The starting design is a 64-residue, three-helix minibinder modelled against malonate decarboxylase holo-[acyl-carrier-protein] synthase from Burkholderia, and it meets the target mainly through its first and third helices. All structures and outcomes here are computed, so any statement about binding is a prediction drawn from scoring a modelled interface.

Target sequence: LPALADVLAVAPDAWRATLRELDALGVRCGVRGRVFGSLAWQALTGERYLSASSDLDIVFPLPAAASLAALLDGLATLDARAPMRIDGELLRDDGAGVNWRELHARLPEVAVKTAIAVELMSADAFTGGAR

Starting binder sequence: MSALEKTERQIKALLEYLKNRNPEGYERVKRFREYGKKKLETSPDKEFEKLYRAQFRSFQYRYL

Here is the predicted structure of the unmutated complex.
């Protein structure tokens, strides 16, 4: 997956400040973000994938428990002022992912994407399975 | 372009990327696509379509 810094040249000019801020947020939380979706394919292929309505698809490793709230709150702050919707995923070491908004909203159940299926579980079950 | 059409274009890109790099990942994504397309053609369901797109998103960060 491309790193945030590696996609700056192909990203829309308006996105660059947000991308830099997302990487800085990750670093403060002990993790580094990577891109997927349209921006990643544009960087990998040189073909246009981004449209005016494209989201920023980004994945962060699930940070240490002490840093999780800071990462989620930082994502919410950046999303509120970004020129695009930030469609972020938090990824466990086993490859399971959950959307950052579900964890930030403290929903009773979150949709966890596994290698096999999408499963509903509590946020505590998702994060408590992390190491 | 619709959300599903954007997804299909990226599925094709991911399959081409995996074909000679990760044969196991290629087969997993290929089977997923075959199942999802058949399901959407025979029993269109907006909730299933959302799950289909969500699972494909996870294949990107799992295999790319």
């Amino acid at each position: 997956l491309p790193a945030l810094a590696d996609v700056l040249a192909v990203a829309p000019d308006a996105w660059r400040a947000t991308l830099r801020e997302l990487d800085a947020l990750g670093v403060r939380c002990g993790v580094r973000g990577r891109v997927f979706g349209s921006l990643a394919w544009q960087a990998l292929t040189g073909e246009r994938y981004l449209s005016a309505s494209s989201d920023l698809d980004i994945v962060f490793p699930l940070p240490a428990a002490a840093s999780l709230a800071a990462l989620l709150d930082g994502l919410a702050t950046l999303d509120a002022r970004a020129p695009m919707r930030i469609d972020g995923e938090l990824l466990r070491d086993d490859g399971a992912g959950v959307n950052w908004r579900e964890l930030h909203a403290r929903l009773p159940e979150v949709a966890v994407k596994t290698a096999i299926a999408v499963e509903l579980m509590s946020a505590d079950a998702f994060t408590g399975g992390a190491r | 372009m619709s959300a599903l059409e954007k997804t299909e274009r990226q599925i094709k890109a991911l399959l081409e990327y995996l074909k000679n790099r990760n044969p196991e990942g290629y087969e997993r994504v290929k089977r997923f696509r075959e199942y999802g397309k058949k399901k959407l053609e025979t029993s269109p369901d907006k909730e299933f379509e959302k799950l289909y797109r969500a699972q494909f998103r996870s294949f990107q960060y799992r295999y790319l």

In the binder's first helix, Gln10, Ala13, Leu14 and Tyr17 gather around the target's Trp41, while Lys6 and Arg9 reach the loop that includes the target's Glu47 and Ser51. The third helix sets Arg57 against the target's Asp57, Asp87 and Glu89, lays Tyr61 on a largely nonpolar patch, and runs beside the target's segment from Lys113 to Val118. Each trial makes substitutions in the current lead, the best binder so far, and is judged against it.

The first trial is Arg9Asn + Arg62Glu. Arg9 forms a salt bridge with the target's Glu47, hydrogen-bonds to its Arg48 backbone and rests on its Tyr49; Arg62 touches the target's Gly95 and Ala115. The variant is far inferior by the score. No reliable pose emerges, so the effects of losing the two arginines cannot be separated.

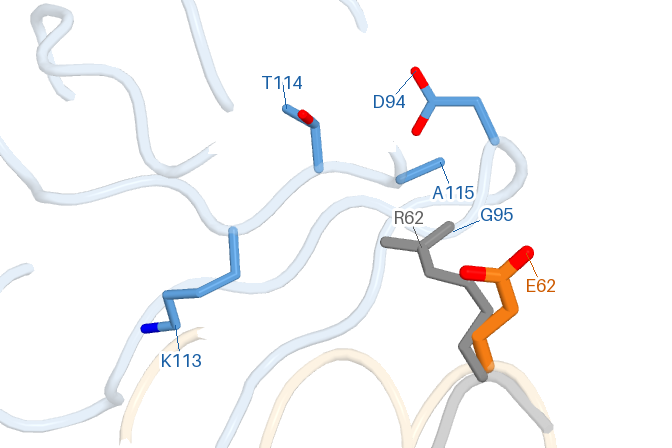
Arg62Glu overlaid on the earlier pose near the target's Gly95 and Ala115, with the old side chain gray, the new one orange and target residues blue. Throughout, dashed lines are the polar contacts of just the one model drawn; the discussion ignores those that don't recur across predictions.

Trial 2 combines Arg9Asn with Tyr17Trp, which changes a ring lying against the target's Trp41. The predicted effect is negative. Trp17 keeps that contact, but Asn9 holds nothing consistently, probably because it is too short and lacks the charge to pair with the target's Glu47.

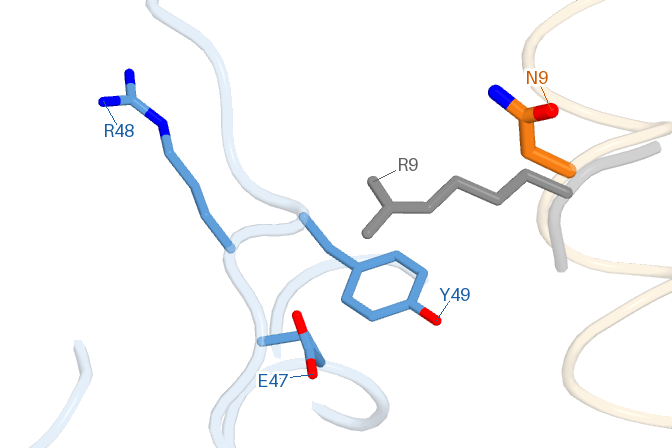
Arg9Asn beside the target's Glu47, Arg48 and Tyr49.

Lys6Arg + Arg9Lys, in trial 3, swaps the two basic residues facing that loop, where Lys6 hydrogen-bonds to the target's Ser51. This variant is predicted to bind more weakly. Arg6 finds no lasting partner, and Lys9 retains the target's Arg48 and Tyr49 but loses the salt bridge. Conserving charge alone appears insufficient here.

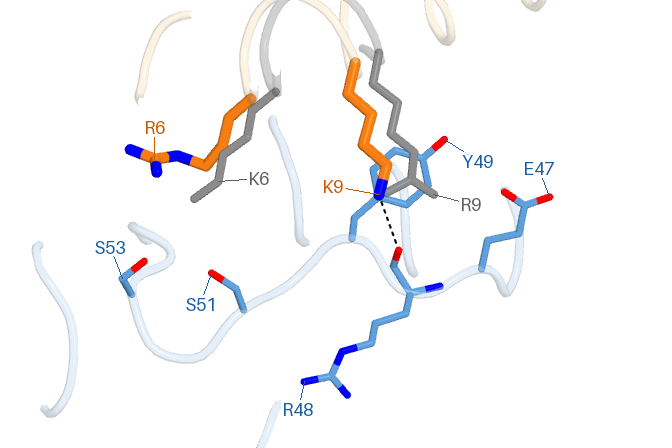
Lys6Arg and Arg9Lys with the target's Glu47, Arg48, Tyr49 and Ser51.

Trial 4 tests Gln55Arg + Leu64Met. Gln55 hydrogen-bonds to the target's Thr114 backbone, and the terminal Leu64 lies against the target's Leu1, Trp41 and Leu44. The pair is superior by the score and becomes the current lead. Arg55 bonds to the target backbone at Thr114, Ala115 and Ile116 and leans on Ala117, while Met64 loses the Leu44 contact. A long hydrogen-bond donor plausibly suits this loop's exposed carbonyls, although neither substitution is isolated.

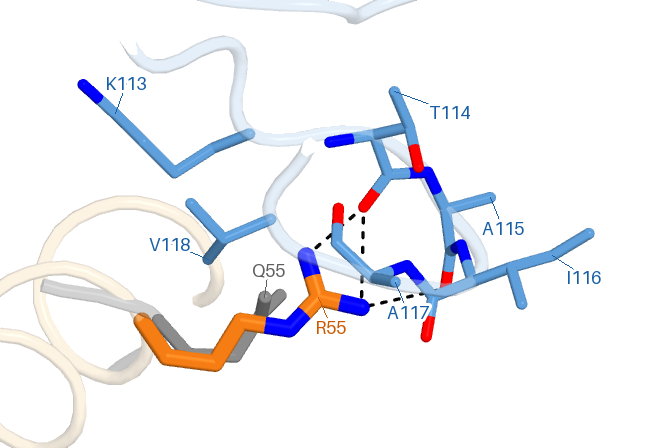
Gln55Arg along the target's Lys113 to Val118.

In trial 5, Arg55His + Tyr61Asn replaces that arginine and a tyrosine that contacts the target's Phe36, Val59, Leu91 and Gly97 and hydrogen-bonds to its Glu89. Predicted binding is much weaker. The model cannot place the binder with confidence; shortening both side chains may remove too much of the third helix's hold.

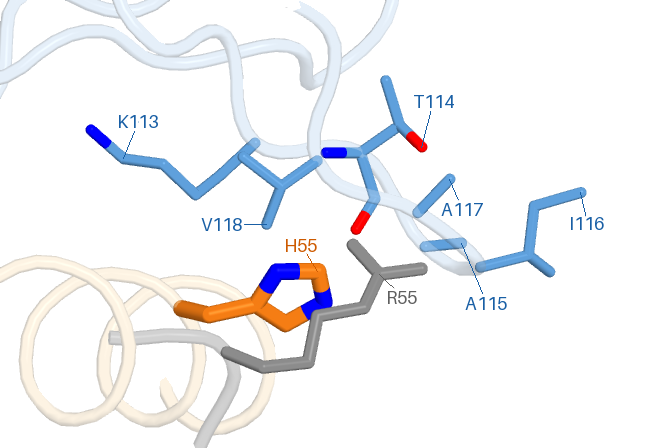
Arg55His beside the target's Thr114, Ala115, Ile116 and Ala117.

Trial 6, Arg9Ser + Tyr61Val, alters the same tyrosine and the arginine that, in this lead, touches the target's Arg48 and Tyr49. It is inferior by the score. Ser9 only grazes Tyr49, and Val61 keeps the target's Phe36, Val59 and Leu91 but loses Glu89 and Gly97. Valine seems to fit the patch chemically while covering too little of it.

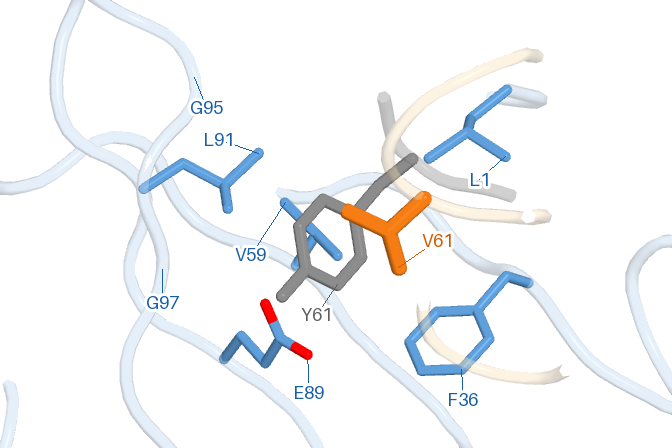
Tyr61Val among the target's Phe36, Val59, Glu89 and Leu91.

Lys6Ser + Arg9Met follows in trial 7, at the residues that hydrogen-bond to the target's Ser51 and Arg48 backbone. The predicted effect is strongly negative. Ser6 merely brushes the target's Ser38, and Met9 rests on its Tyr49 without any polar bond. Methionine can apparently imitate arginine's nonpolar stem but not its charged tip.

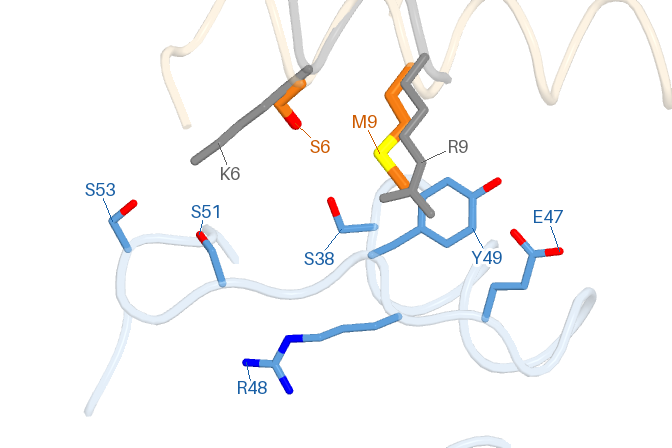
Lys6Ser and Arg9Met near the target's Ser38, Arg48, Tyr49 and Ser51.

Trial 8 introduces Leu51Asn + Gln60Glu + Tyr61Trp. Leu51 has no persistent contact in this lead, Gln60 touches the target's Phe36 and hydrogen-bonds to its Gly37 backbone and Trp41, and Tyr61 occupies its patch. The variant is predicted to bind more tightly, and all three substitutions are carried forward. Asn51 meets the target's Val118, and Glu60 preserves glutamine's contacts. Trp61 adds the target's Lys113 while losing Val59 and the hydrogen bond to Glu89. A broader ring and a charged hydrogen-bond acceptor may both help, but the credit cannot be divided.

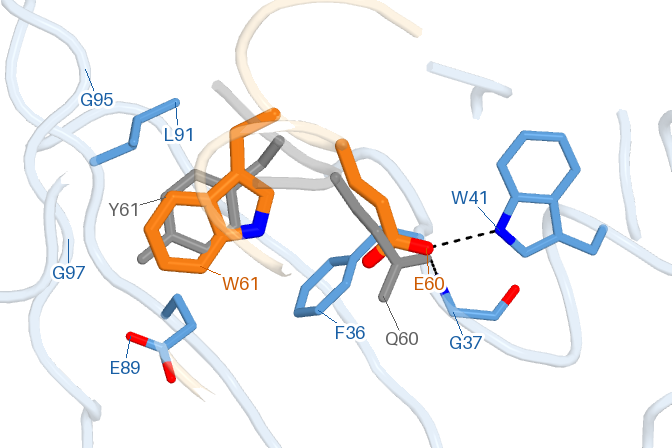
Gln60Glu and Tyr61Trp with the target's Phe36, Gly37, Trp41, Glu89 and Leu91.

In trial 9, Ala13Tyr + Asn51Val changes the residues lying against the target's Trp41 and Val118, respectively. The result is far inferior by the score. With no dependable pose to inspect, one possible explanation is that tyrosine cannot fit where alanine sits close to the indole.

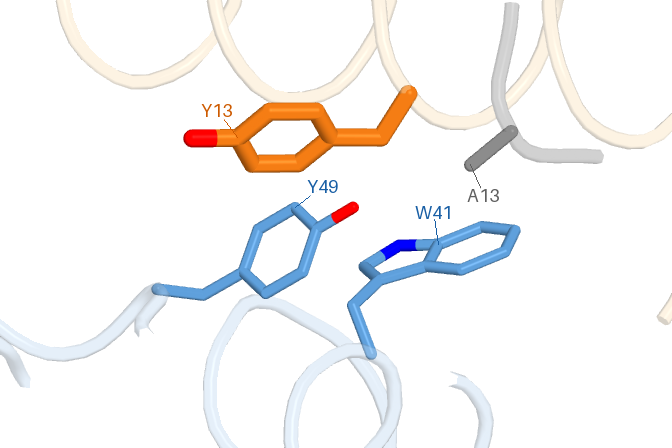
Ala13Tyr next to the target's Trp41 and Tyr49.

Trial 10 makes Ala13Gly + Ala54Gly + Glu60Ser. The alanines touch the target's Trp41 and Lys113, and Glu60 bonds to its Gly37 and Trp41. Much weaker binding is predicted. The binder shifts, Gly13 scarcely reaches Trp41, and Gly54 and Ser60 have no stable contacts. Lost packing and hydrogen bonds probably contribute, as may glycine's tendency to loosen helices.

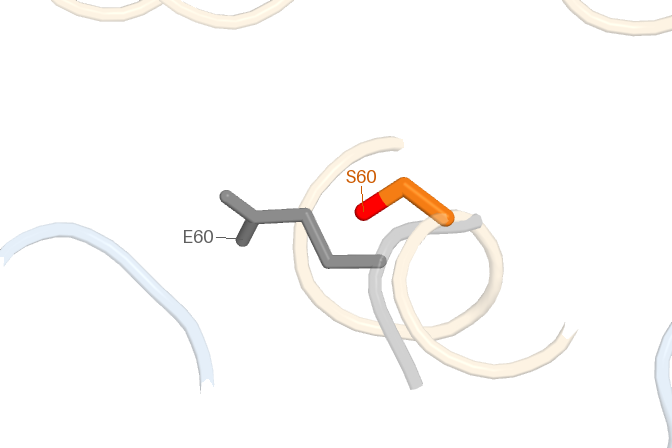
Glu60Ser with the earlier binder overlaid on the new pose, and no target residue near enough to draw.

Arg55Tyr + Met64Arg makes up trial 11. Arg55 bonds to the target's Ala115 and Ile116 backbone, while Met64 lies on its Leu1 and Trp41. The predicted effect is large and negative, and the binder's placement is uncertain. A rigid ring may follow the loop poorly, and a charge may be unwelcome at the nonpolar terminal site.

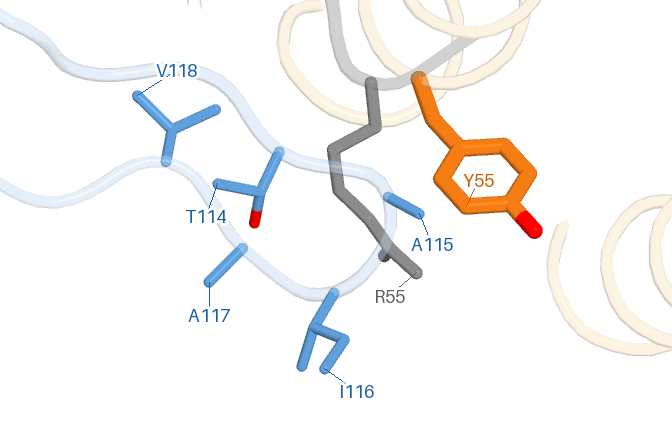
Arg55Tyr overlaid on the earlier pose beside the target's Thr114 to Val118.

Trial 12 examines Gln10His + Phe59Leu. Gln10 sits among the target's Gly37, Trp41 and Tyr49 and hydrogen-bonds to its Ser38; Phe59 touches the target's Ala115. Superior by the score, this variant becomes the current lead. His10 keeps glutamine's contacts and also packs against Ser38, Leu59 stays on Ala115, and the binder's Arg57 gains salt bridges to the target's Asp57 and Asp87. A flat, polar ring may suit the aromatic surroundings of position 10, though Leu59 could also contribute.

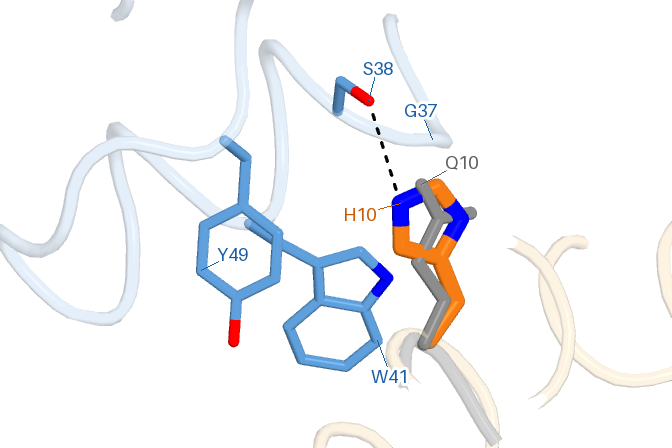
Gln10His among the target's Gly37, Ser38, Trp41 and Tyr49.

In trial 13, Arg9Glu + Leu14Tyr replaces the partner of the target's Glu47 and a leucine against its Trp41. The variant is predicted to bind far more weakly. No trustworthy pose is found, but repulsion between like charges and crowding at the tryptophan are both plausible.

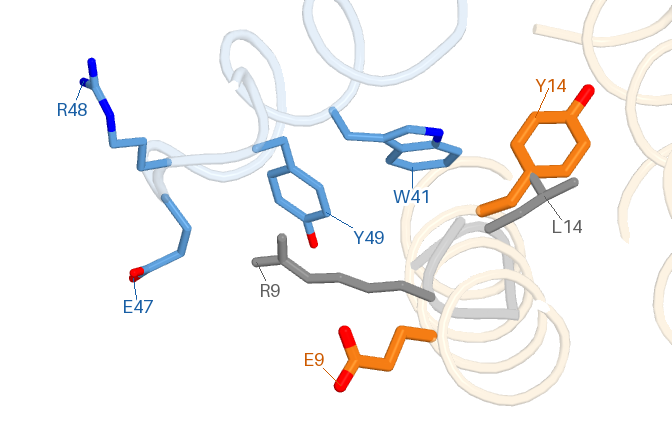
Arg9Glu and Leu14Tyr with the target's Trp41, Glu47, Arg48 and Tyr49.

Trial 14 is Phe32Tyr + Glu60Arg. Phe32, in the second helix, only skims the target's Ala115, whereas Glu60 bonds to its Gly37 and Trp41. The score ranks the variant as far inferior, and the pose is unresolved. Arginine is the likelier cause, since it cannot accept hydrogen bonds from backbone and indole NH groups as glutamate can.

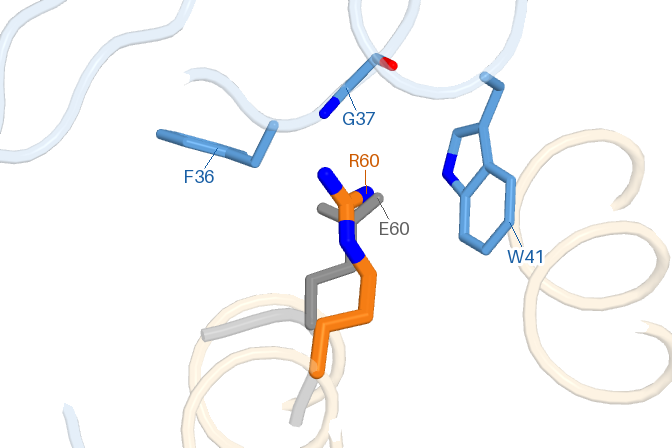
Glu60Arg overlaid on the earlier pose near the target's Phe36, Gly37 and Trp41.

Trial 15, Arg55Gln + Glu60Lys, changes that glutamate again, along with the arginine now lying along the target's Ala115 to Ala117. The predicted effect is sharply negative. Again no pose is convincing. Because the starting design accommodates Gln55, suspicion falls mainly on Lys60, another cation in an acceptor's place.

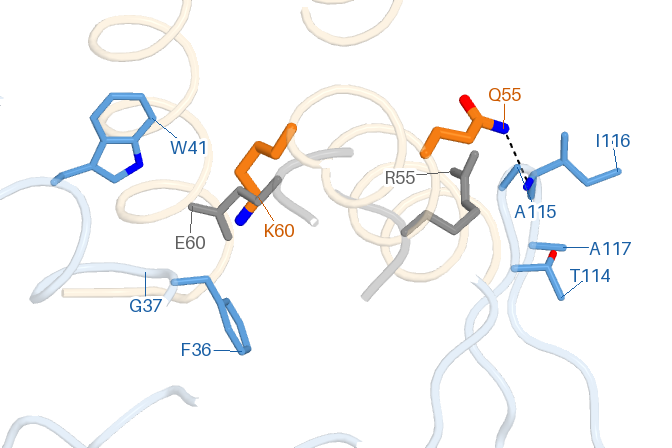
Arg55Gln and Glu60Lys with the target's Gly37, Trp41 and Ala115 to Ala117.

Thr42Glu + Ser58Val is tested in trial 16. Thr42 has no regular target contact, while Ser58 touches the target's Thr114 and Ala115 and bonds to the latter's backbone. Predicted binding is essentially unchanged, and the current lead stays. Glu42 remains unengaged, and Val58 trades the hydrogen bond for added packing on the target's Lys113, perhaps an even exchange.

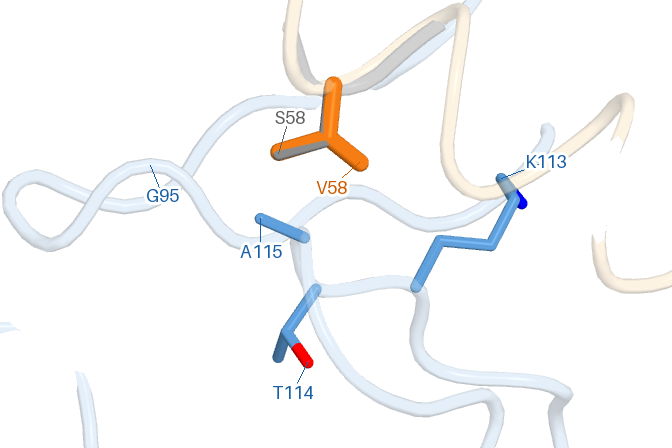
Ser58Val beside the target's Lys113, Thr114 and Ala115.

Trial 17 applies Arg9Phe + Arg55Glu + Ser58Phe to the residues engaging the target's Glu47 to Tyr49 and Thr114 to Ala117. This combination is far inferior by the score. Phe9 keeps only the target's Tyr49, Glu55 hardly meets its Ala115, and Phe58 packs on its Gly95, Thr114 and Ala115 without a hydrogen bond. Aromatic packing apparently fails to replace the lost polar bonds and the reach of Arg55.

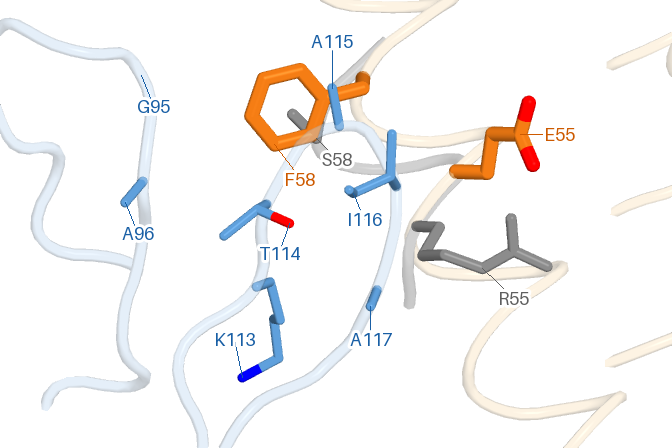
Arg55Glu and Ser58Phe near the target's Gly95 and Lys113 to Ala117.

In trial 18, Asn20Glu + Ala54Asp alters a loop residue with no sustained target contact and an alanine touching the target's Lys113. The predicted effect is neutral, so neither is retained. Glu20 stays unengaged, and Asp54 touches Lys113 without forming a salt bridge, which may explain why the complementary charge brings no gain.

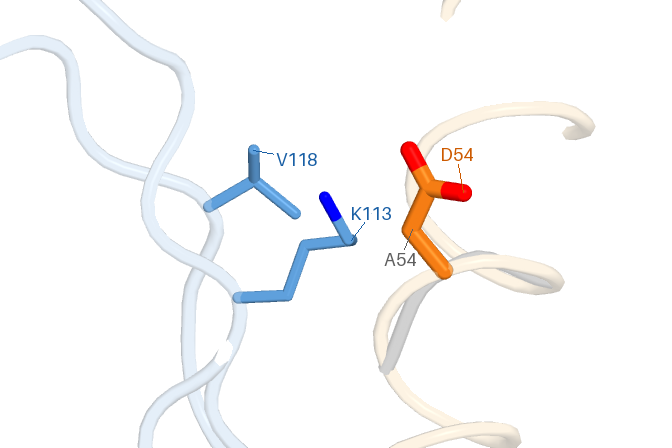
Ala54Asp near the target's Lys113 and Val118.

The best design overall is that of trial 12, carrying Gln10His + Leu51Asn + Gln55Arg + Phe59Leu + Gln60Glu + Tyr61Trp + Leu64Met. It is far superior to the starting design by the score, and its interface is predicted with confidence.

Final binder sequence: MSALEKTERHIKALLEYLKNRNPEGYERVKRFREYGKKKLETSPDKEFEKNYRARFRSLEWRYM

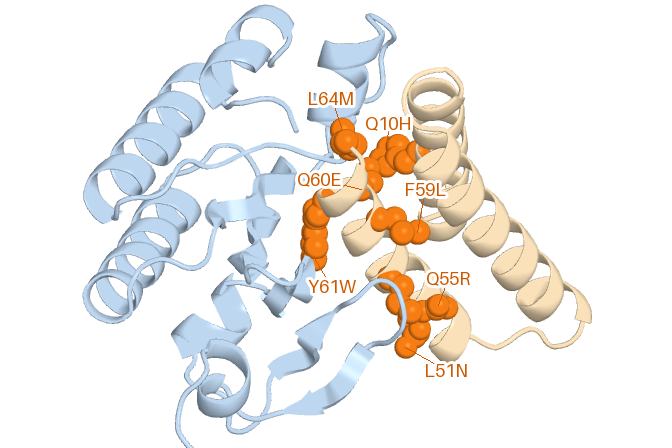
The whole final complex, with the target pale blue, the binder pale orange and side chains that differ from the start as orange spheres.

Since substitutions always came in groups, the preferences of individual positions remain inferences. On the binder's first helix, the predictions favor arginine at position 9, spanning the target's Glu47, Arg48 and Tyr49; every variant replacing it is inferior. They also favor a hydrogen-bonding ring at position 10 and close nonpolar packing around the target's Trp41, with alanine at 13, leucine at 14 and an aromatic residue at 17.

On the third helix, the favored pattern is a long arginine at 55 along the target's loop, an acceptor such as glutamate at 60 for the target's Gly37 and Trp41, and a large aromatic at 61 over its Phe36 and Leu91, followed by a nonpolar terminal residue at 64. The binder's Arg57 pairs with the target's acidic cluster, although it is never varied, while positions 54 and 58 appear to tolerate modest changes. The predictions argue against a positive charge at 60 or 64, an acid at 9 or 55, a small side chain at 61, and either glycine or a bulky ring at 13.